Biochemist: This site on the MmcQ/YjbR family DNA-binding protein from Levilactobacillus brevis mixes aromatic rings with positively charged lysines, mostly on loops. How does a 64-residue helical minibinder accommodate both?

The target is: MERTVIFQHVEDQYGIQPEYLWSKYPSYAILRQPQNHKWFAILMDVSADKLGLLTEQSVPIMVIKLEPEAVESLQADPAFLPAYHMNKSHWVSARLDQISTEESYRLLEHSYTLVSG

The starting binder is: SEEERQDRIDDIKNAMLVHMQEARDYIAEIRAAGGDSPRVRDLTRQLIRVFNKLRALYRELLAQ

This is the structural model for those sequences.
Amino acid sequence: MERTVIFQHVEDQYGIQPEYLWSKYPSYAILRQPQNHKWFAILMDVSADKLGLLTEQSVPIMVIKLEPEAVESLQADPAFLPAYHMNKSHWVSARLDQISTEESYRLLEHSYTLVSG
Amino acid sequence: SEEERQDRIDDIKNAMLVHMQEARDYIAEIRAAGGDSPRVRDLTRQLIRVFNKLRALYRELLAQ
Repeated sequence: MERTVIFQHVEDQYGIQPEYLWSKYPSYAILRQPQNHKWFAILMDVSADKLGLLTEQSVPIMVIKLEPEAVESLQADPAFLPAYHMNKSHWVSARLDQISTEESYRLLEHSYTLVSG
Repeated sequence: SEEERQDRIDDIKNAMLVHMQEARDYIAEIRAAGGDSPRVRDLTRQLIRVFNKLRALYRELLAQ
């Protein structure tokens, strides 16, 4: 799944645009809840070997914030990995090439709602 | 609230963790290039910018 699908979705639903904080990693994009500025998703393209995979291919991931129980239970599925860089208790990495568009939207909505209070 | 404070701390720490990796990558490139060159000077300027961002984030973290 292309990251532009994610960006179009959050623009349509929440009226937000991605933010880019790291010049060395120009593709790393943060999504913030617009009222309280909390992060609810980070999109990164990461070399597969840095994720513990056997290739050096670029892997698109979406890192989302969830309840710790959901973070733990989702990792029974190989499409979900420990959060790359982020706090591993509250964040989980979803492999965008291994989840459906509908699942990505559900995860985004869950994370957005969670950080909204 | 304490929950909002912890969320801000978490976001600050996450930003810092990625900047720390950014700094490590710039340092590795500088070491691999060796010597003094326009490329090394540019990499060094970028590394300094990363350290300035880390310092600012650390001050934010302490203010929480």

Structural biologist: Its first helix runs from target Lys38 and Lys65, past Trp39, His85, Trp22 and Tyr25, to Lys24. All structures and binding effects here are computed rather than measured.

Biochemist: Take the best binder so far as the baseline for each variant. How is binding affected by the binder replacement Gln21Asp?

Structural biologist: Very positively, in the prediction. Asp21 keeps the backbone hydrogen bond to target Tyr25, adds packing against that ring, and hydrogen-bonds to target Tyr84 and His85. The short carboxylate seems well placed among these polar rings. This becomes the baseline.

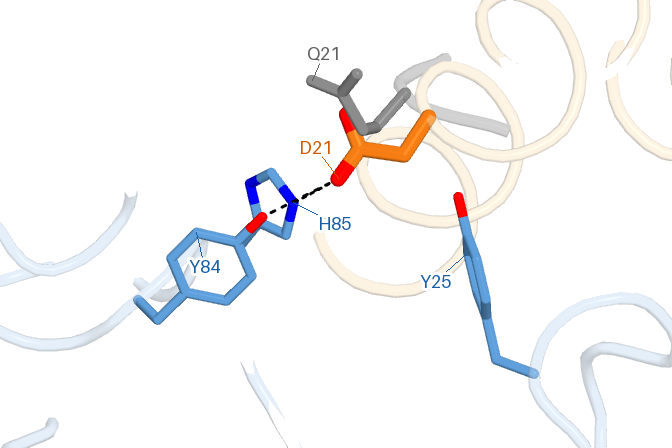
Gln21Asp is shown with the old side chain gray, the new one orange, and target Tyr25, Tyr84 and His85 blue. Dashes in these pictures mark polar contacts in a single prediction; the text counts only contacts that most of the models share.

Biochemist: Should Glu4Asp, Asp11Glu and Asp21Ser together be avoided?

Structural biologist: No, they boost predicted binding. Asp4 gains a salt bridge to target Lys38, Glu11 still bonds to target Trp39's backbone, and Ser21 trades hydrogen bonds with target Tyr84 and His85 for another to Tyr25. No single replacement can take the credit, and all three carry forward.

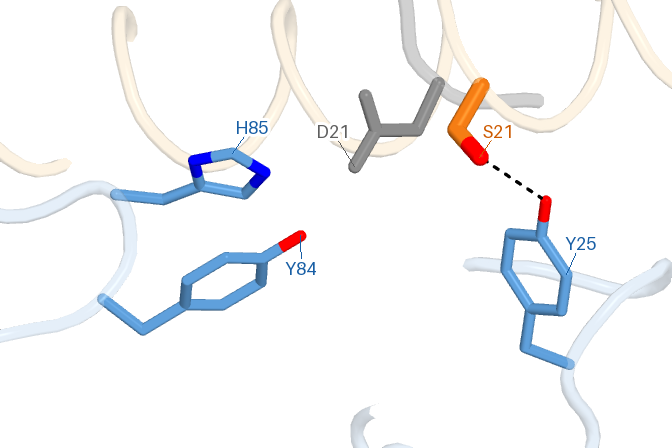
Asp21Ser is shown beside target Tyr25, Tyr84 and His85.

Biochemist: Asp7Tyr: good or bad for binding?

Structural biologist: Bad; predicted binding drops sharply. Asp7 forms salt bridges with target Lys38 and Lys65. Tyrosine lies against both and reaches target Val115, but packing apparently cannot substitute for the charge. Asp7 stays.

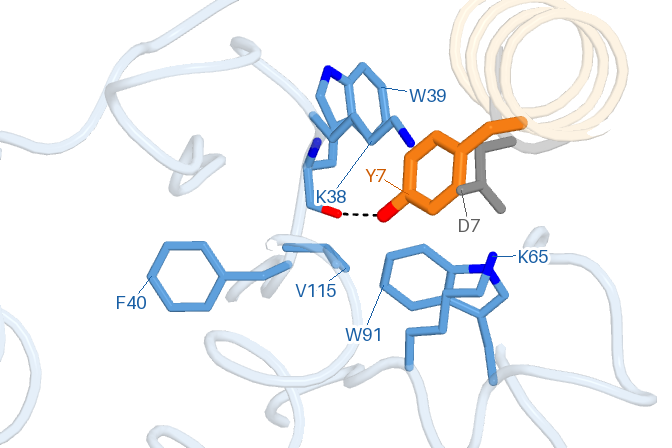
Asp7Tyr is shown among target Lys38, Trp39, Lys65 and Val115.

Biochemist: Where does the variant with Glu3Gln, Asp4Pro and Asp10Thr stand?

Structural biologist: Far behind the baseline in predicted binding. The original acids meet target Lys65, Lys38 and Asn87, respectively, but the variant cannot be placed reliably, so its contacts are unknown. Lost charge or proline's disruption of the helix could contribute.

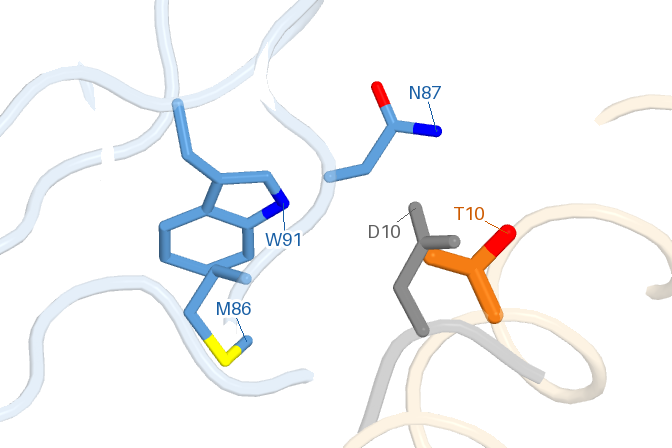
Asp10Thr is shown near target Met86, Asn87 and Trp91.

Biochemist: How do Leu17Gln, Tyr26Trp and Lys53Ile affect binding?

Structural biologist: Very negatively, as modelled. Gln17 adds a hydrogen bond to target His85, Trp26 preserves packing against target Lys24, and Ile53 loses a marginal contact with target Leu21. Binder Glu29 also loses its salt bridge to that lysine, though these changes hardly explain so large a drop.

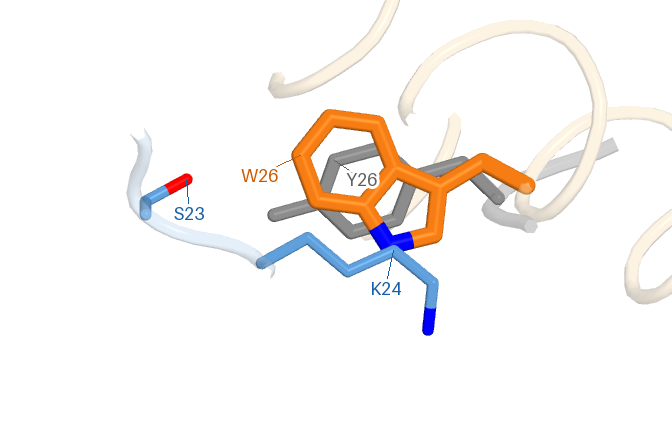
Tyr26Trp is shown beside target Ser23 and Lys24.

Biochemist: Should the combination of Asp10Glu, Glu11Asn and Leu17Val be avoided?

Structural biologist: Yes, predicted binding falls steeply. Glu10 shifts from target Asn87 to Lys65 and Trp91, and Val17 still meets target His85, but Asn11 loses the hydrogen bond to target Trp39's backbone. That loss is a plausible cause, though it isn't isolated.

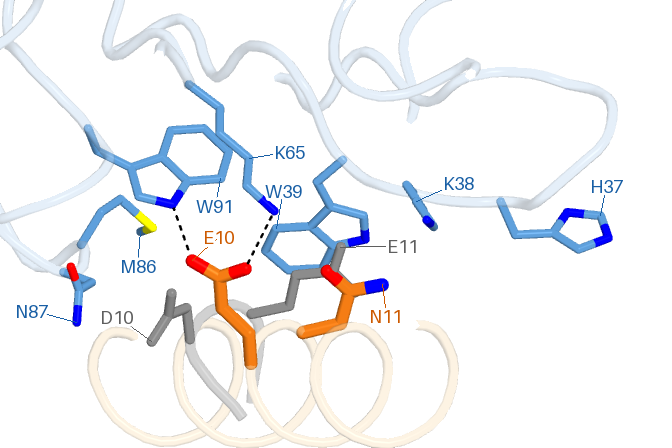
Glu11Asn and Asp10Glu are shown with target Trp39, Lys65, Asn87 and Trp91.

Biochemist: Is Tyr26His good or bad for binding?

Structural biologist: Neither, really; predicted binding holds steady. Either ring rests against target Lys24, suggesting that this contact doesn't specifically need tyrosine. The baseline keeps Tyr26.

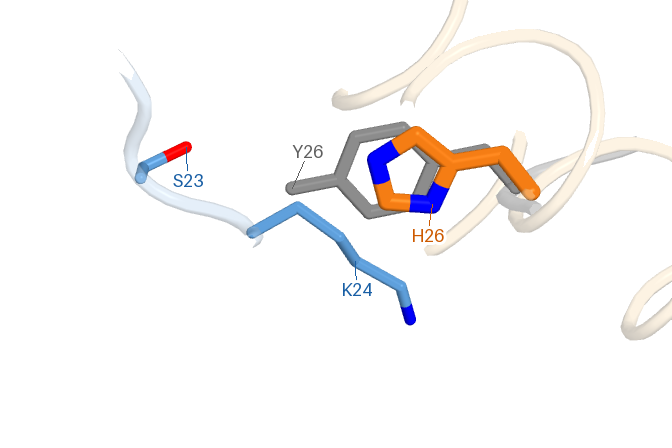
Tyr26His is shown beside target Ser23 and Lys24.

Biochemist: Where does Tyr26Trp with Lys53Asn stand?

Structural biologist: Level with the baseline in the prediction, so neither is kept. Trp26 again covers target Lys24, and Asn53 gives up only a glancing contact with target Leu21. The earlier drop involving Trp26 therefore probably depends on its accompanying replacements.

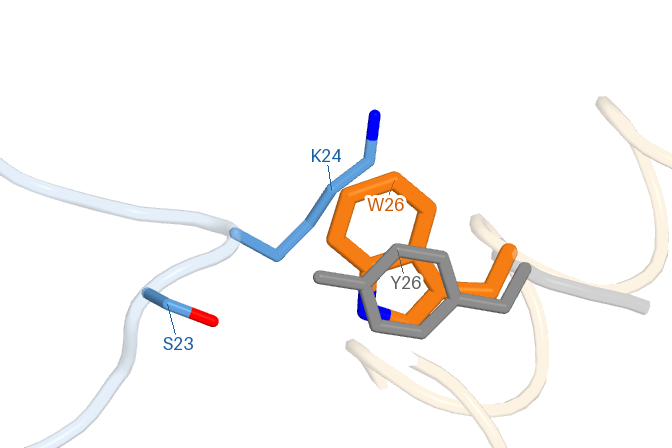
Tyr26Trp is shown with target Ser23 and Lys24.

Biochemist: How is binding affected by Val18Ile?

Structural biologist: It isn't appreciably, as computed. Valine nestles among target Trp22, Tyr25 and Tyr28. Isoleucine's extra carbon also reaches target His85, apparently adding little by itself, so the baseline is unchanged.

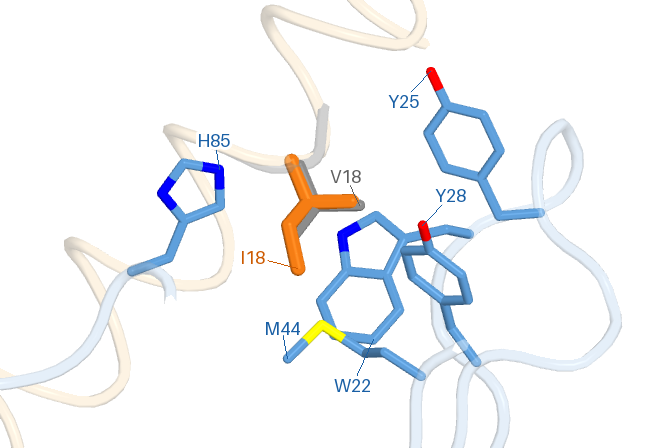
Val18Ile is shown among target Trp22, Tyr25, Tyr28 and His85.

Biochemist: Should Asn14Gly with Val18Ile be avoided?

Structural biologist: No, predicted binding improves, and both join the baseline. Gly14 gives up most of asparagine's contact with target Trp39, His85 and Met86, while Ile18 reaches His85 and binder Ala15 settles against Trp39. Since Ile18 alone is neutral, glycine seems to matter, by itself or through the pairing, perhaps by letting the helix sit closer.

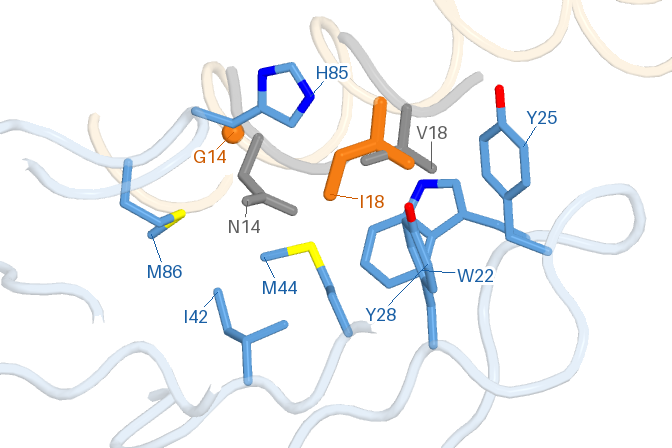
Val18Ile and Asn14Gly are shown with target Trp22, Tyr25, Tyr28, His85 and Met86.

Biochemist: Ser21Glu: good or bad?

Structural biologist: Neither; expected affinity holds. Glutamate exchanges serine's side-chain bond to target Tyr25 for bonds to Tyr84 and His85 and a salt bridge to target Lys50. The cost of desolvating and ordering a long, charged side chain may cancel those gains. Ser21 stays.

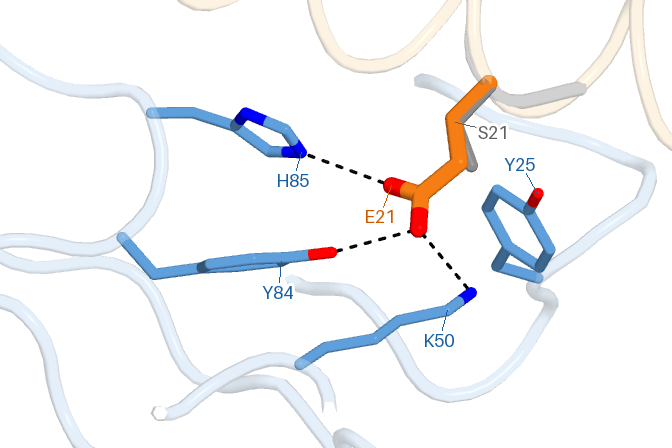
Ser21Glu is shown among target Tyr25, Lys50, Tyr84 and His85.

Biochemist: Where does Asp10Tyr with Ser21Trp stand?

Structural biologist: Far behind the baseline, by prediction. Both rings find surfaces to lie against, but Tyr10 loses the hydrogen bond to target Asn87, and Trp21 loses those to target Tyr25. Bulk seems a poor exchange for polar contacts, though either replacement could be responsible.

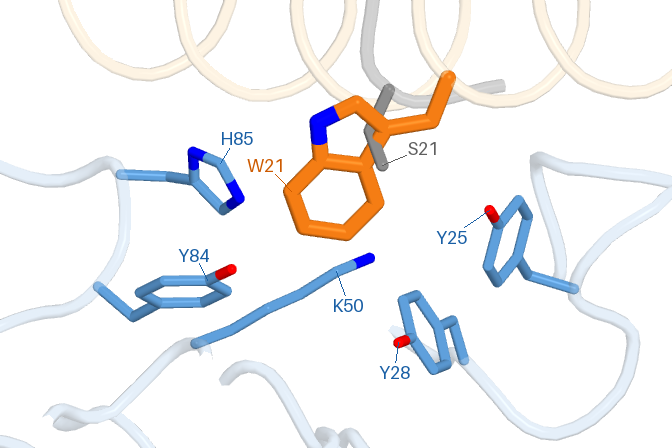
Ser21Trp is shown beside target Tyr25, Tyr84 and His85.

Biochemist: How do Ile18Gln and Glu29Tyr affect binding?

Structural biologist: Very negatively, in the prediction. Gln18 hydrogen-bonds to target His85 but puts a polar amide in the aromatic cluster, and both it and binder Ser21 lose contact with target Tyr25. Tyr29 forfeits the salt bridge to target Lys24. Either change could hurt.

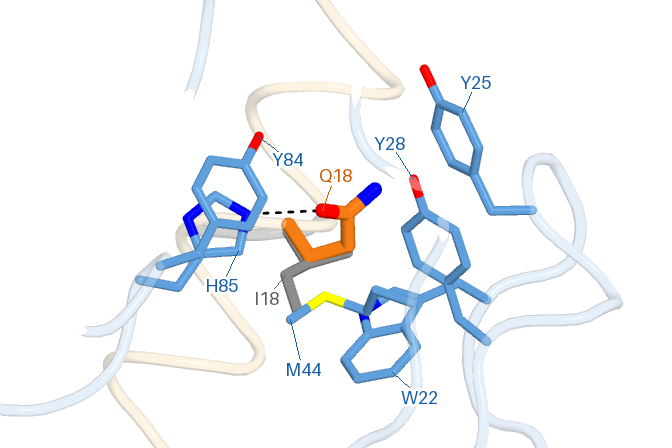
Ile18Gln is shown among target Trp22, Tyr25, Tyr28 and His85.

Biochemist: Should Arg8Leu with Leu17Asp be avoided?

Structural biologist: Not necessarily; the pair is predicted to be neutral. Leu8 removes a positive charge near target Arg32, while Asp17 swaps packing against target His85 for a hydrogen bond. The effects may be small or may cancel, and neither replacement is kept.

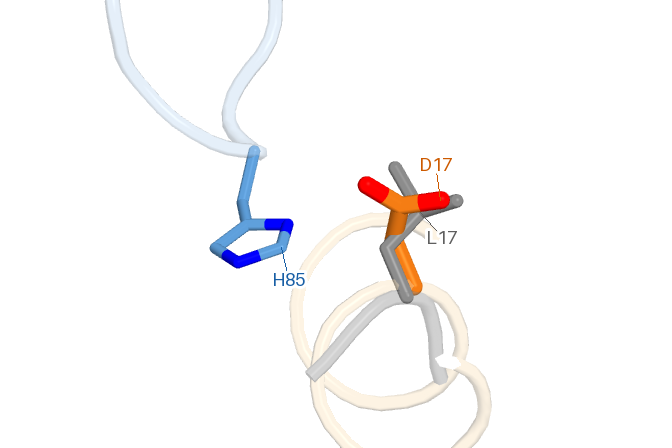
Leu17Asp is shown beside target His85.

Biochemist: Ile18Tyr with His19Ile: good or bad?

Structural biologist: Bad; modelled binding drops sharply. Tyr18 reaches target Ile42, Met44, Tyr84 and Met86 but leaves Tyr25, while Ile19 only grazes target Trp22, which histidine lies against. Binder Ala15 also loses its contacts, so the larger ring may be displacing the helix.

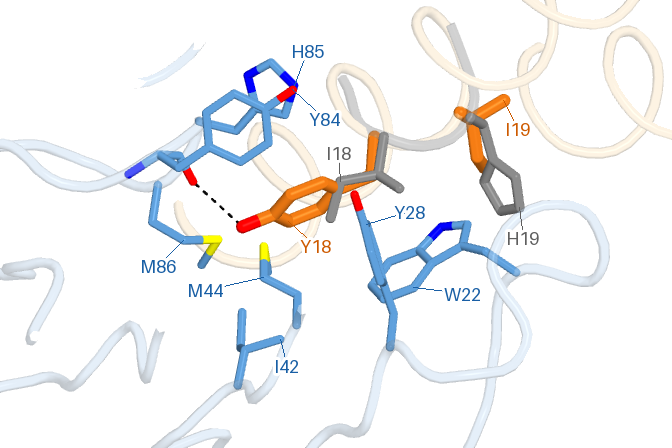
Ile18Tyr and His19Ile are shown with target Trp22, Ile42, Met44, Tyr84 and Met86.

Biochemist: Where does Glu22Ser stand?

Structural biologist: Level with the baseline in predicted binding. Serine loses glutamate's hydrogen bonds to the backbone of target Ser23 and Lys24, along with some packing. Its own backbone still bonds to target Tyr25, which may matter more. Glu22 stays.

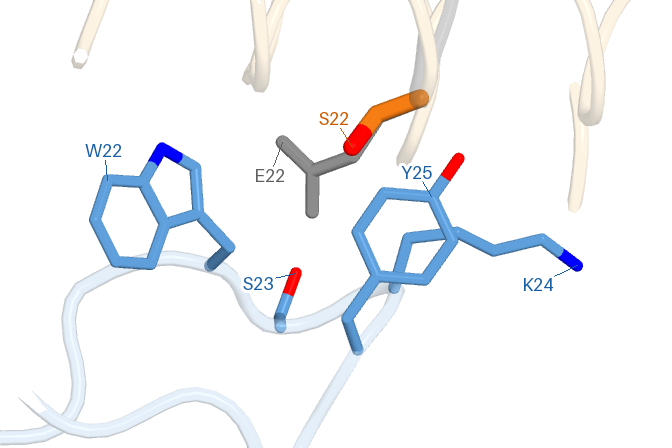
Glu22Ser is shown beside target Trp22, Ser23, Lys24 and Tyr25.

Biochemist: How is binding affected by Asp10Lys with Gly14Asn?

Structural biologist: Very negatively, as computed. Lys10 loses contact with target Asn87 and brings positive charge toward a lysine-rich surface. Asn14 presses against target Met86, while binder Leu17 leaves target His85. Repulsion and crowding are both plausible.

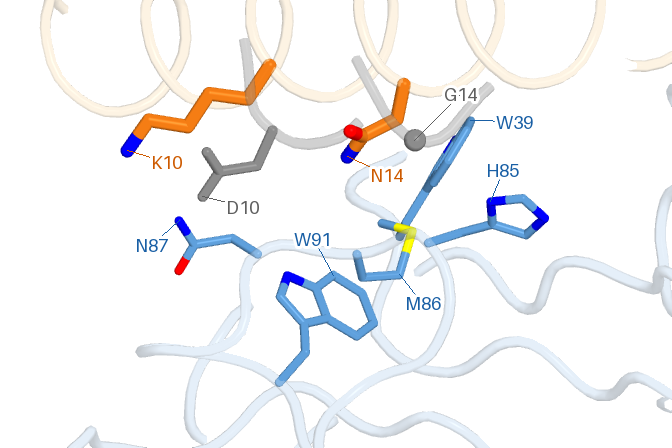
Gly14Asn and Asp10Lys are shown near target Trp39, His85, Met86 and Asn87.

Biochemist: Should Asp7Tyr, His19Ile and Ser21Ile together be avoided?

Structural biologist: Yes, predicted binding falls a long way. The salt bridges from binder position 7 vanish again, Ile19 scarcely meets target Trp22, and Ile21 touches target Tyr25 without serine's hydrogen bonds. Tyr7 is damaging alone, so the others' share is unclear.

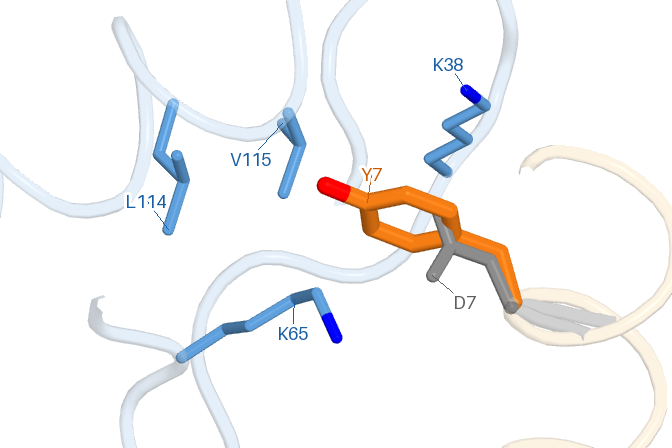
Asp7Tyr is shown with target Lys38, Lys65, Leu114 and Val115.

Biochemist: Leu17Tyr with Pro38Ala: good or bad?

Structural biologist: Neither; expected binding is about the same. Tyr17 rests against target His85 as leucine does, and binder position 38, on the second helix, makes no lasting target contact either way. Neither is kept.

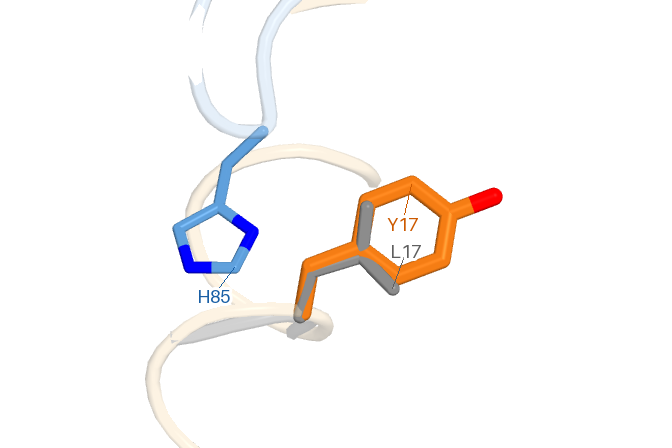
Leu17Tyr is shown beside target His85.

Biochemist: Which design comes out best overall?

Structural biologist: The one carrying Glu4Asp, Asp11Glu, Asn14Gly, Val18Ile and Gln21Ser. It is predicted to bind far better than the start, with a confidently modelled interface.

Its sequence is: SEEDRQDRIDEIKGAMLIHMSEARDYIAEIRAAGGDSPRVRDLTRQLIRVFNKLRALYRELLAQ

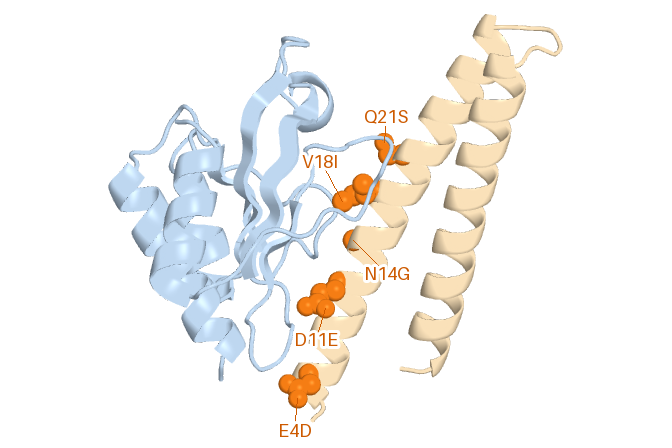
The final complex is shown with the target pale blue, the binder pale orange, and side chains that differ from the start as orange spheres.

Biochemist: So what does this target want from a binder?

Structural biologist: The predictions favor a helix with acids flanking a compact hydrophobic center. Binder Asp7, paired with target Lys38 and Lys65, has the clearest support. Asp4 and Glu29 also meet target lysines, while Asp10 and Glu11 hydrogen-bond to target Asn87 and the Trp39 backbone, though the evidence for these four comes from combined replacements.

In the binder's center, they favor Ile18 among the target's aromatic rings, paired with Gly14, and His19 against target Trp22. Binder position 21 suits a hydrogen-bonding serine or an acid, while position 22 tolerates serine and position 26 accepts other rings.

They disfavor tyrosine at binder position 7 and, less certainly, lost acids near the helix's start, glutamine or tyrosine at 18, and bulky hydrophobic residues at 21. Extra contacts alone do not reliably improve predicted binding.